Side-chain swaps in a nanobody designed against an archaeal FeoA family protein

A helical glutamate stands out in the site studied here on an archaeal FeoA family protein: in the starting design, aromatic and hydroxyl side chains from the binder gather around it. The binder is a nanobody (VHH). Every structure and outcome below reflects a computed picture of the interface, and none is a laboratory measurement.

Target sequence: MEKTLLELEPGMQGAIARFIGNPGFIRKLRTIGIREGKNLTVVTRHPLGGPVVIEVDGREVTLGRGMAVRVVVDVAA

Starting binder sequence: QLQLQESGPGLVKPSETLSLTCTVSGGSVRDILSYNGWIRQPPGKGLEWIGHIFASGTTFYNPSLENRVTISVDTSKNQFSLKLSSVTAADTAVYYCARVTYDDDSDSKYDYRGQGTLVTVSS

Co-folded model of the target and the binder:
């Protein structure tokens, strides 16, 4: 089941499936280690605002909500 | 041009369920880069976030209300709705439907809000 990263709650896990947005923005995500096929875990998220913190490859990455909404994650049913 | 319009009864009796609908025009209620929700403003007070729903059906609710609130989507009518159960006089407020849209070509965020509808909880 596909969801945006912005709608995942802390503790949820999934595989990065695809990205929404222009190619330059997508390249920036890939440069910092956010790539299709990688597993992530949501560390913190606030429902009203603020950044999303995830864990990928054993390290934390902080994403603004405009970036997070564009990361499509496959979440096990 | 995207627009939001609230509809529903303006008067609700104590202990009953407040039910409102928001009709979206000029955009899809199922847009993956958007989420839709509800805010309210009690008389003489500030805005209070109620909750929001993503295209997938995932919901987030204000913890102070979460045991009484349900937000849902009707894709066929391009609408989303609010149900707030067990209302009291404290739930009297102007209710607004709202939407946040992220642009898929830039980092721009757009906030949309309906005109608001007064709901009075009274015997």
């Amino acid at each position: 089941m596909e969801k945006t990263l912005l709608e995942l709650e802390p503790g949820m896990q999934g595989a990065i499936a695809r990205f929404i947005g222009n190619p330059g923005f997508i390249r920036k995500l890939r440069t910092i280690g956010i790539r299709e096929g990688k597993n992530l875990t949501v560390v913190t998220r606030h429902p009203l605002g603020g950044p999303v913190v995830i864990e990928v490859d054993g390290r934390e990455v902080t994403l603004g909500r405009g970036m997070a909404v564009r990361v499509v994650v496959d979440v096990a049913a | 041009q995207l627009q939001l319009q609230e509809s529903g009864p303006g008067l609700v009796k104590p202990s009953e369920t407040l039910s409102l609908t928001c009709t979206v025009s000029g955009g899809s209620v199922r847009d993956i880069l958007s989420y839709n929700g509800w805010i309210r403003q009690p008389p003489g007070k500030g805005l209070e976030w109620i909750g929001h729903i993503f295209a997938s059906g995932t919901t987030f609710y204000n913890p102070s209300l979460e045991n009484r609130v349900t937000i849902s989507v009707d894709t066929s009518k391009n609408q989303f709705s609010l149900k707030l159960s067990s209302v009291t006089a404290a739930d009297t407020a102007v209710y607004y439907c709202a939407r946040v849209t992220y642009d898929d070509d830039s980092d721009s965020k757009y906030d949309y809000r309906g005109q608001g509808t007064l709901v009075t909880v009274s015997s």

Numbering is sequential along each chain rather than by an antibody scheme. The glutamate is target Glu7. In the binder's CDR2, Ser56 and Thr58 hydrogen bond to it, while Phe54 and Phe60 rest against it. Ile32 and Leu33 of CDR1 cover target Ile20, framework Trp49 lies on target Pro47 and Leu48, and CDR3 runs along the target from Arg65 to Arg70.

In trial 1, Phe54His + Thr58Tyr, introduced into the starting design, severely impairs predicted binding. Binder Phe54 originally lies against target Leu6 and Glu7, and Thr58 hydrogen bonds to target Lys3 and Glu7. The variant cannot be placed reliably on the target. A more polar ring at 54 or extra bulk at 58 could be responsible, and neither swap is kept.

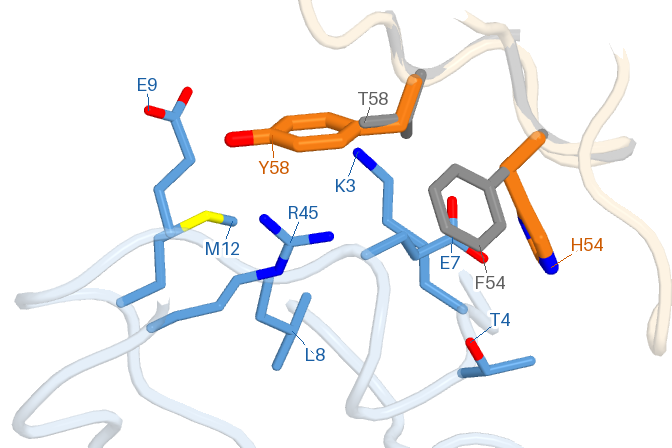
Phe54His + Thr58Tyr is laid onto the earlier design's pose near target Lys3, Glu7, Glu9 and Arg45, with old side chains in gray, new ones in orange and target residues in blue. Each close-up shows one of several predicted models, with close polar atoms joined by dashes; the discussion ignores those that don't recur across predictions.

In trial 2, Lys109Gly appears to boost predicted binding. Neither lysine nor glycine at this CDR3 position makes lasting contact with the target, so the effect is probably indirect, perhaps through a loop that settles differently. Target Arg70 loses its backbone hydrogen bond with binder Ser106 but gains one with Tyr102, along with contact from Leu33. Binder Asp107 also reaches target Gly64. The swap is carried forward.

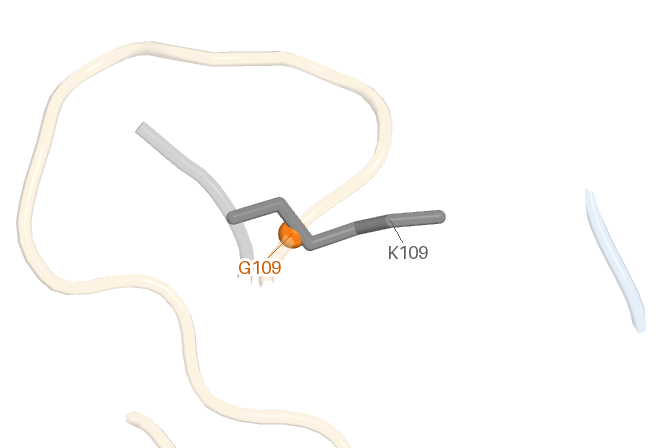
Lys109Gly is shown with no target residue near enough to be drawn.

Trial 3 assesses Asp105Pro + Asp111Leu, and the binder is predicted to outperform the best design so far. Binder Asp105 only grazes target Gly66 and Arg70, whereas proline sits against target Phe25 and Arg70 and forms a main-chain hydrogen bond with Met67. Binder Asp107 trades its contact with target Gly64 for a main-chain bond to Gly66, and binder Tyr35 loses its bond to target Arg65. A rigid, nonpolar ring plausibly suits the surface by Phe25 better than a carboxylate does. Position 111 makes no stable contact either way, but its contribution cannot be separated. Both swaps are kept.

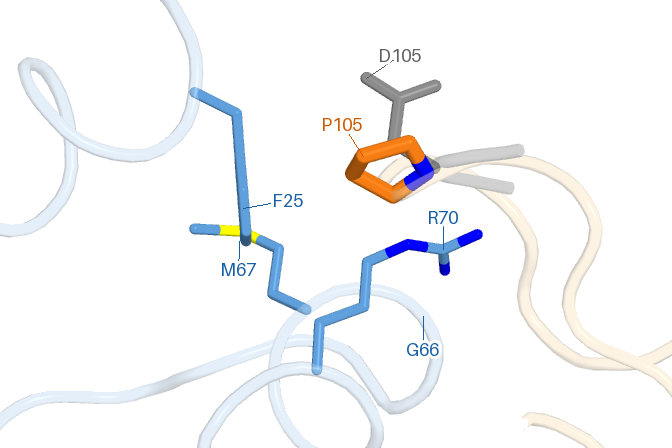
Asp105Pro is shown with target Phe25, Gly66, Met67 and Arg70.

For Phe60Glu, in trial 4, the predicted result is better than the best design so far. The binder's phenylalanine lies on a largely charged patch of target Glu7, Glu9, Arg45 and Pro47. Glutamate keeps the Pro47 contact and forms a salt bridge with Arg45, which seems to outweigh the nearby like charge of Glu9. The swap is carried forward.

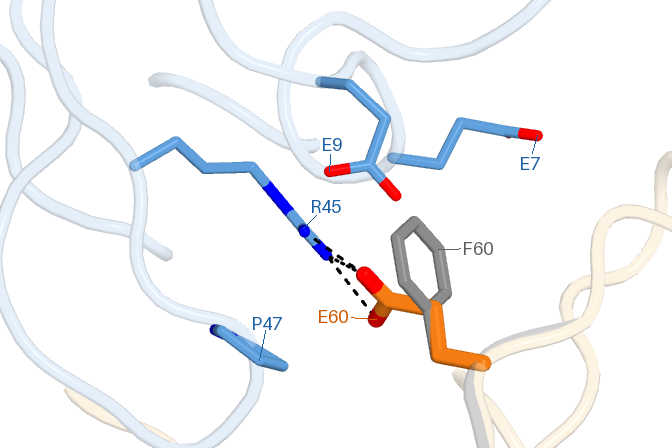
Phe60Glu is shown with target Glu7, Glu9, Arg45 and Pro47.

In trial 5, Thr58Ser + Asp104Gly, swapped into the best design so far, impairs predicted binding. Serine keeps the hydrogen bonds to target Lys3 and Glu7 but, lacking threonine's methyl group, no longer presses against Glu7. Glycine keeps the backbone bond to target Arg70, yet neighbouring binder Pro105 loses its hold on target Phe25, Met67 and Arg70. Lost packing, a looser CDR3 or both may explain the decline. The pair is dropped.

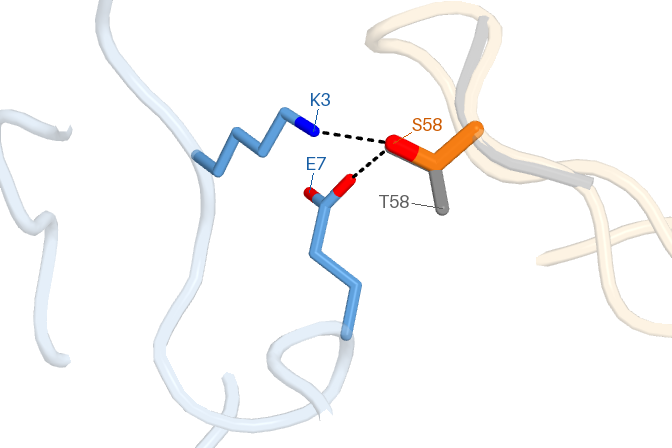
Thr58Ser is shown with target Lys3 and Glu7.

In trial 6, Glu60Tyr + Ser108Gly appears to compromise predicted binding severely. Tyrosine contacts and hydrogen bonds with target Glu7, Glu9 and Arg45, but the salt bridge is gone. Binder Trp49 also leaves target Pro47, and binder Thr58 loses its packing against Glu7. Glycine at 108 gives up only a glancing contact with target Arg65. The large ring may displace its neighbours, although added CDR3 flexibility could also matter. Neither swap is kept.

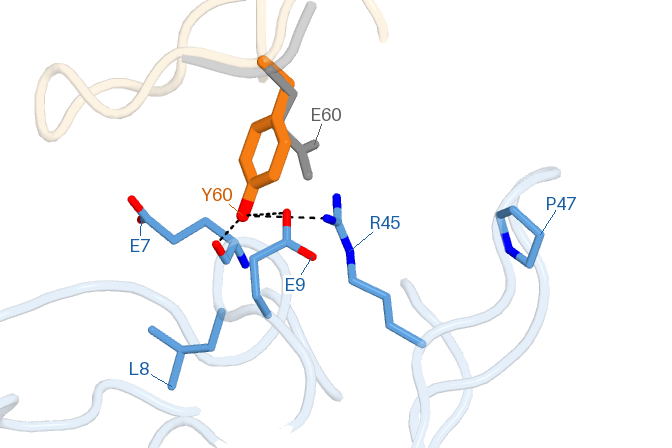
Glu60Tyr is shown with target Glu7, Leu8, Glu9, Arg45 and Pro47.

Trial 7 assesses Ser56Phe, and the binder is predicted to perform like the best design so far. Serine's hydrogen bond to target Glu7 gives way to a ring spread over target Glu2, Lys3, Thr4 and Glu7, while binder Ile32 loses touch with Thr4. The gains and losses apparently cancel, and serine stays.

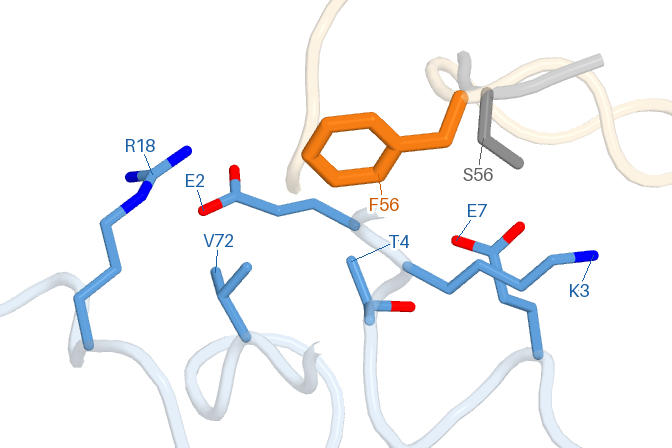
Ser56Phe is shown with target Glu2, Lys3, Thr4 and Glu7.

For Thr58Arg + Glu60Asp, in trial 8, the predicted result is far worse than the best design so far. No dependable binding arrangement emerges, so only the old contacts offer clues. Arginine would put a long, positive side chain where threonine bonds to target Lys3 and Glu7, and aspartate may be too short to pair well with target Arg45. Either could be at fault, and both are discarded.

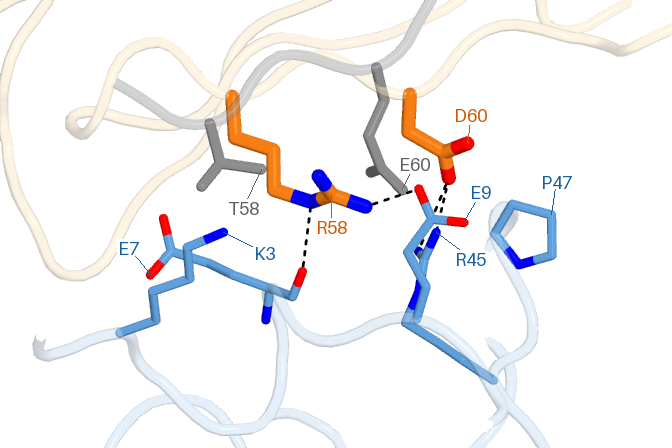
Thr58Arg + Glu60Asp is shown with target Lys3, Glu7, Glu9, Arg45 and Pro47.

In trial 9, Ile32Val + Asp104Gln leaves the predicted binding of the best design so far essentially unaltered. The smaller valine still meets target Ile20 but no longer reaches Thr4. Glutamine preserves the backbone hydrogen bond to target Arg70, which suggests that this contact needs no negative charge at 104. The pair is not adopted.

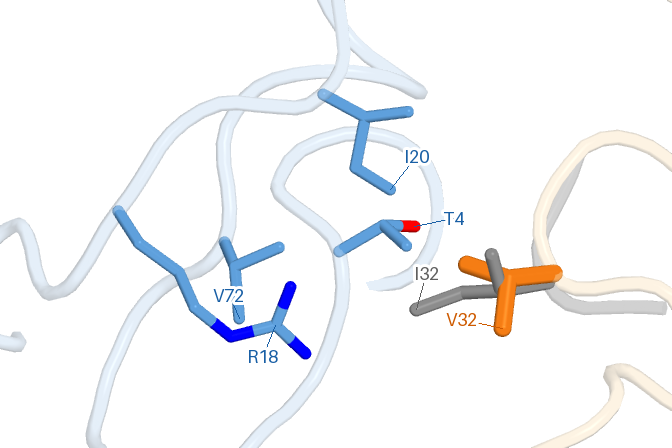
Ile32Val is shown with target Thr4, Arg18, Ile20 and Val72.

In trial 10, Leu33Pro + Glu60Gln appears to weaken predicted binding greatly. Binder Leu33 fits against target Ile20, Val69 and Arg70, which proline hardly reaches. Glutamine, similar in size to glutamate but uncharged, loses the salt bridge and merely brushes target Arg45 and its surroundings. A hydrophobic contact and a charge pair fade together, so their shares are unknown. Both swaps are rejected.

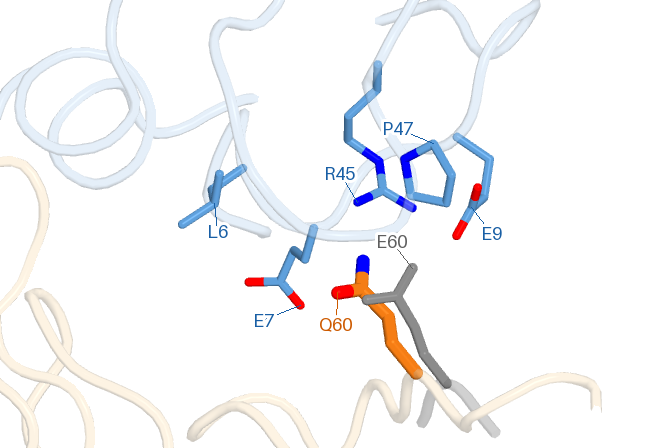
Glu60Gln is shown with target Leu6, Glu7, Glu9, Arg45 and Pro47.

Trial 11 assesses Phe54Ile, and the binder is predicted to fall far short of the best design so far. With the ring that covers target Leu6 and Glu7 removed, the binder's placement becomes uncertain. Isoleucine is also hydrophobic, so the site probably depends on phenylalanine's reach and flat face. Phenylalanine stays.

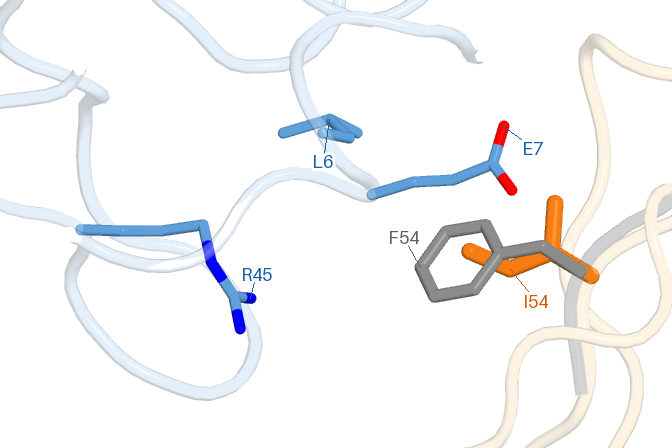
Phe54Ile is shown with target Leu6, Glu7 and Arg45.

For Ser56His, in trial 12, the predicted result is worse than the best design so far. Histidine keeps a hydrogen bond to target Glu7 and adds contact with target Glu2 and Lys3. These contacts do not explain the decline, and neither does size alone, since phenylalanine is tolerated here. The swap is dropped.

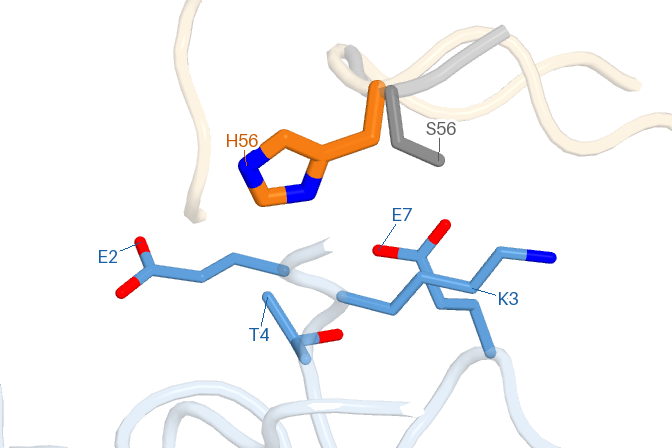
Ser56His is shown with target Glu2, Lys3, Thr4 and Glu7.

In trial 13, Asp104Tyr, placed in the best design so far, does not appreciably alter predicted binding. The backbone hydrogen bond to target Arg70 persists and the ring adds no contact. As with glutamine, the position appears to act mainly through its main chain. Aspartate is retained.

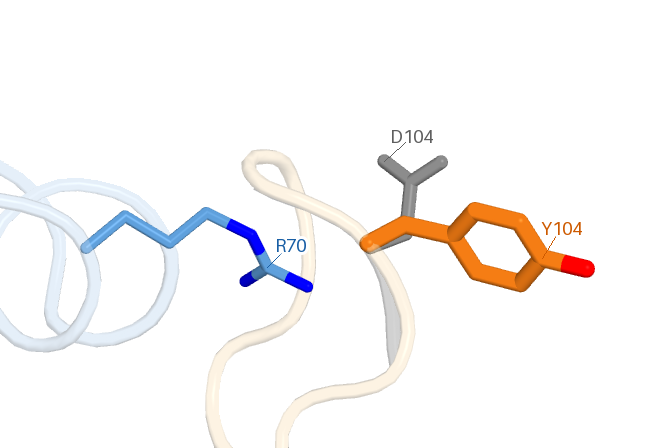
Asp104Tyr is shown with target Arg70.

In trial 14, Phe54Asn appears to compromise predicted binding heavily. Asparagine gains a hydrogen bond to target Glu7 but gives up the ring's packing against Leu6 and Glu7. A polar bond seems a poor substitute for that broad nonpolar contact, and the swap is not kept.

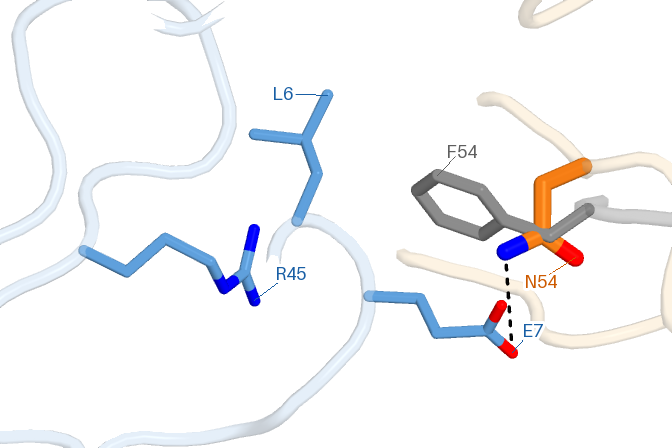
Phe54Asn is shown with target Leu6, Glu7 and Arg45.

Trial 15 assesses His52Val + Thr58Tyr, and the binder is predicted to underperform the best design so far by a wide margin. Binder His52, in CDR2, rests on target Pro47, whereas valine meets Leu48. Tyrosine lies across target Glu7 and Glu9 without threonine's hydrogen bonds to Lys3 and Glu7. Binder Ser56 gains a backbone bond to Glu7, but Ile32 and Trp49 lose target Ile20 and Pro47, respectively. This suggests a wider shift of the interface that cannot be assigned to either swap, and both are dropped.

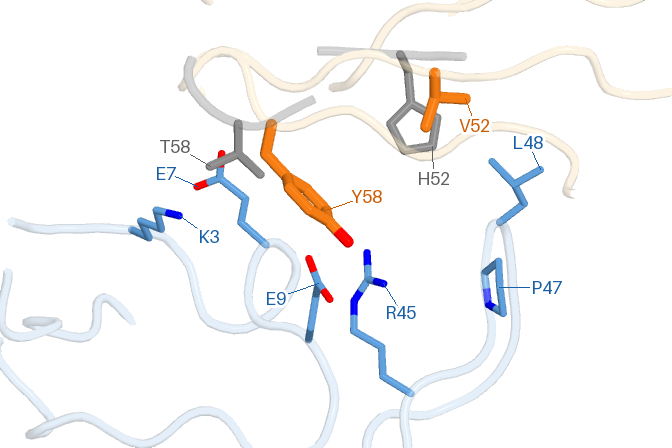
His52Val + Thr58Tyr is shown with target Lys3, Glu7, Glu9, Pro47 and Leu48.

For Tyr102Asp, in trial 16, the predicted result is far worse than the best design so far. This CDR3 tyrosine nestles among target Leu6, Arg65, Gly66 and Val69, hydrogen bonds to Arg65 and makes a backbone bond to Arg70. The aspartate variant has no well-defined position on the target. A short, charged side chain probably cannot fill this partly nonpolar space, despite the arginines nearby. Tyrosine stays.

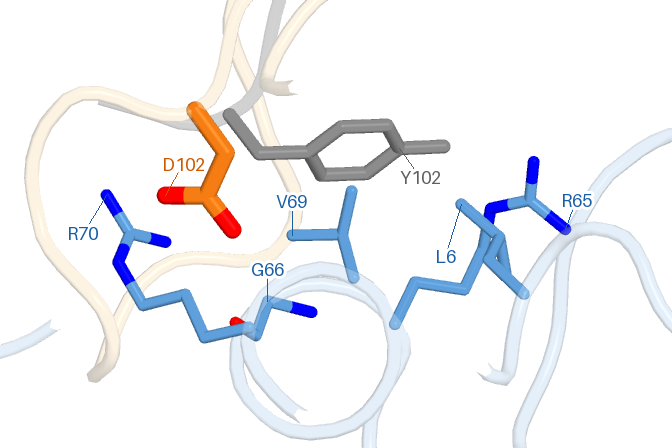
Tyr102Asp is shown with target Leu6, Arg65, Gly66, Val69 and Arg70.

The best design overall comes from trial 4. It carries Phe60Glu + Asp105Pro + Lys109Gly + Asp111Leu and is predicted to bind far better than the starting design.

Final binder sequence: QLQLQESGPGLVKPSETLSLTCTVSGGSVRDILSYNGWIRQPPGKGLEWIGHIFASGTTEYNPSLENRVTISVDTSKNQFSLKLSSVTAADTAVYYCARVTYDDPSDSGYLYRGQGTLVTVSS

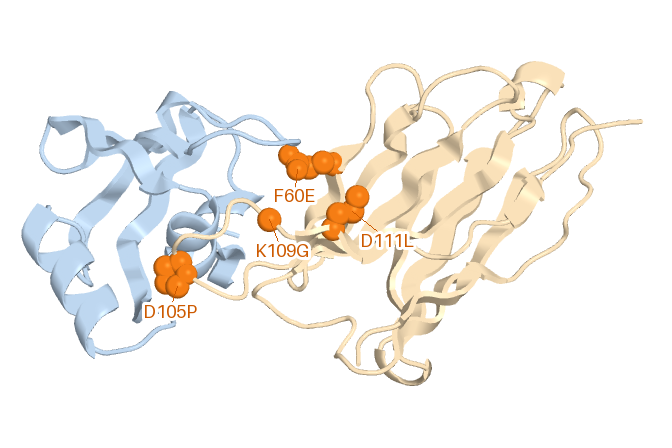
The whole final complex is shown with the target in pale blue, the binder in pale orange and the side chains that differ from the start as orange spheres.

Against this target, the predictions favor two aromatic anchors around target Leu6: binder Phe54, which also covers Glu7, and binder Tyr102, which extends to Arg65, Gly66 and Val69. They also favor glutamate at binder position 60, opposite target Arg45, and glycine at 109, which seems to act indirectly. Evidence from paired swaps, which is less certain, supports threonine at 58 for target Lys3 and Glu7, leucine at 33 for target Ile20 and Val69, and proline at 105, accompanied by Leu111, for target Phe25 and Arg70.

Binder position 104 accepts glutamine or tyrosine, and 56 accepts phenylalanine, without predicted gain. The predictions disfavor smaller side chains in place of either anchor and histidine at 56. They also disfavor combinations that put bulky residues at 58 or remove the glutamate at 60, even where the new side chain adds contacts of its own.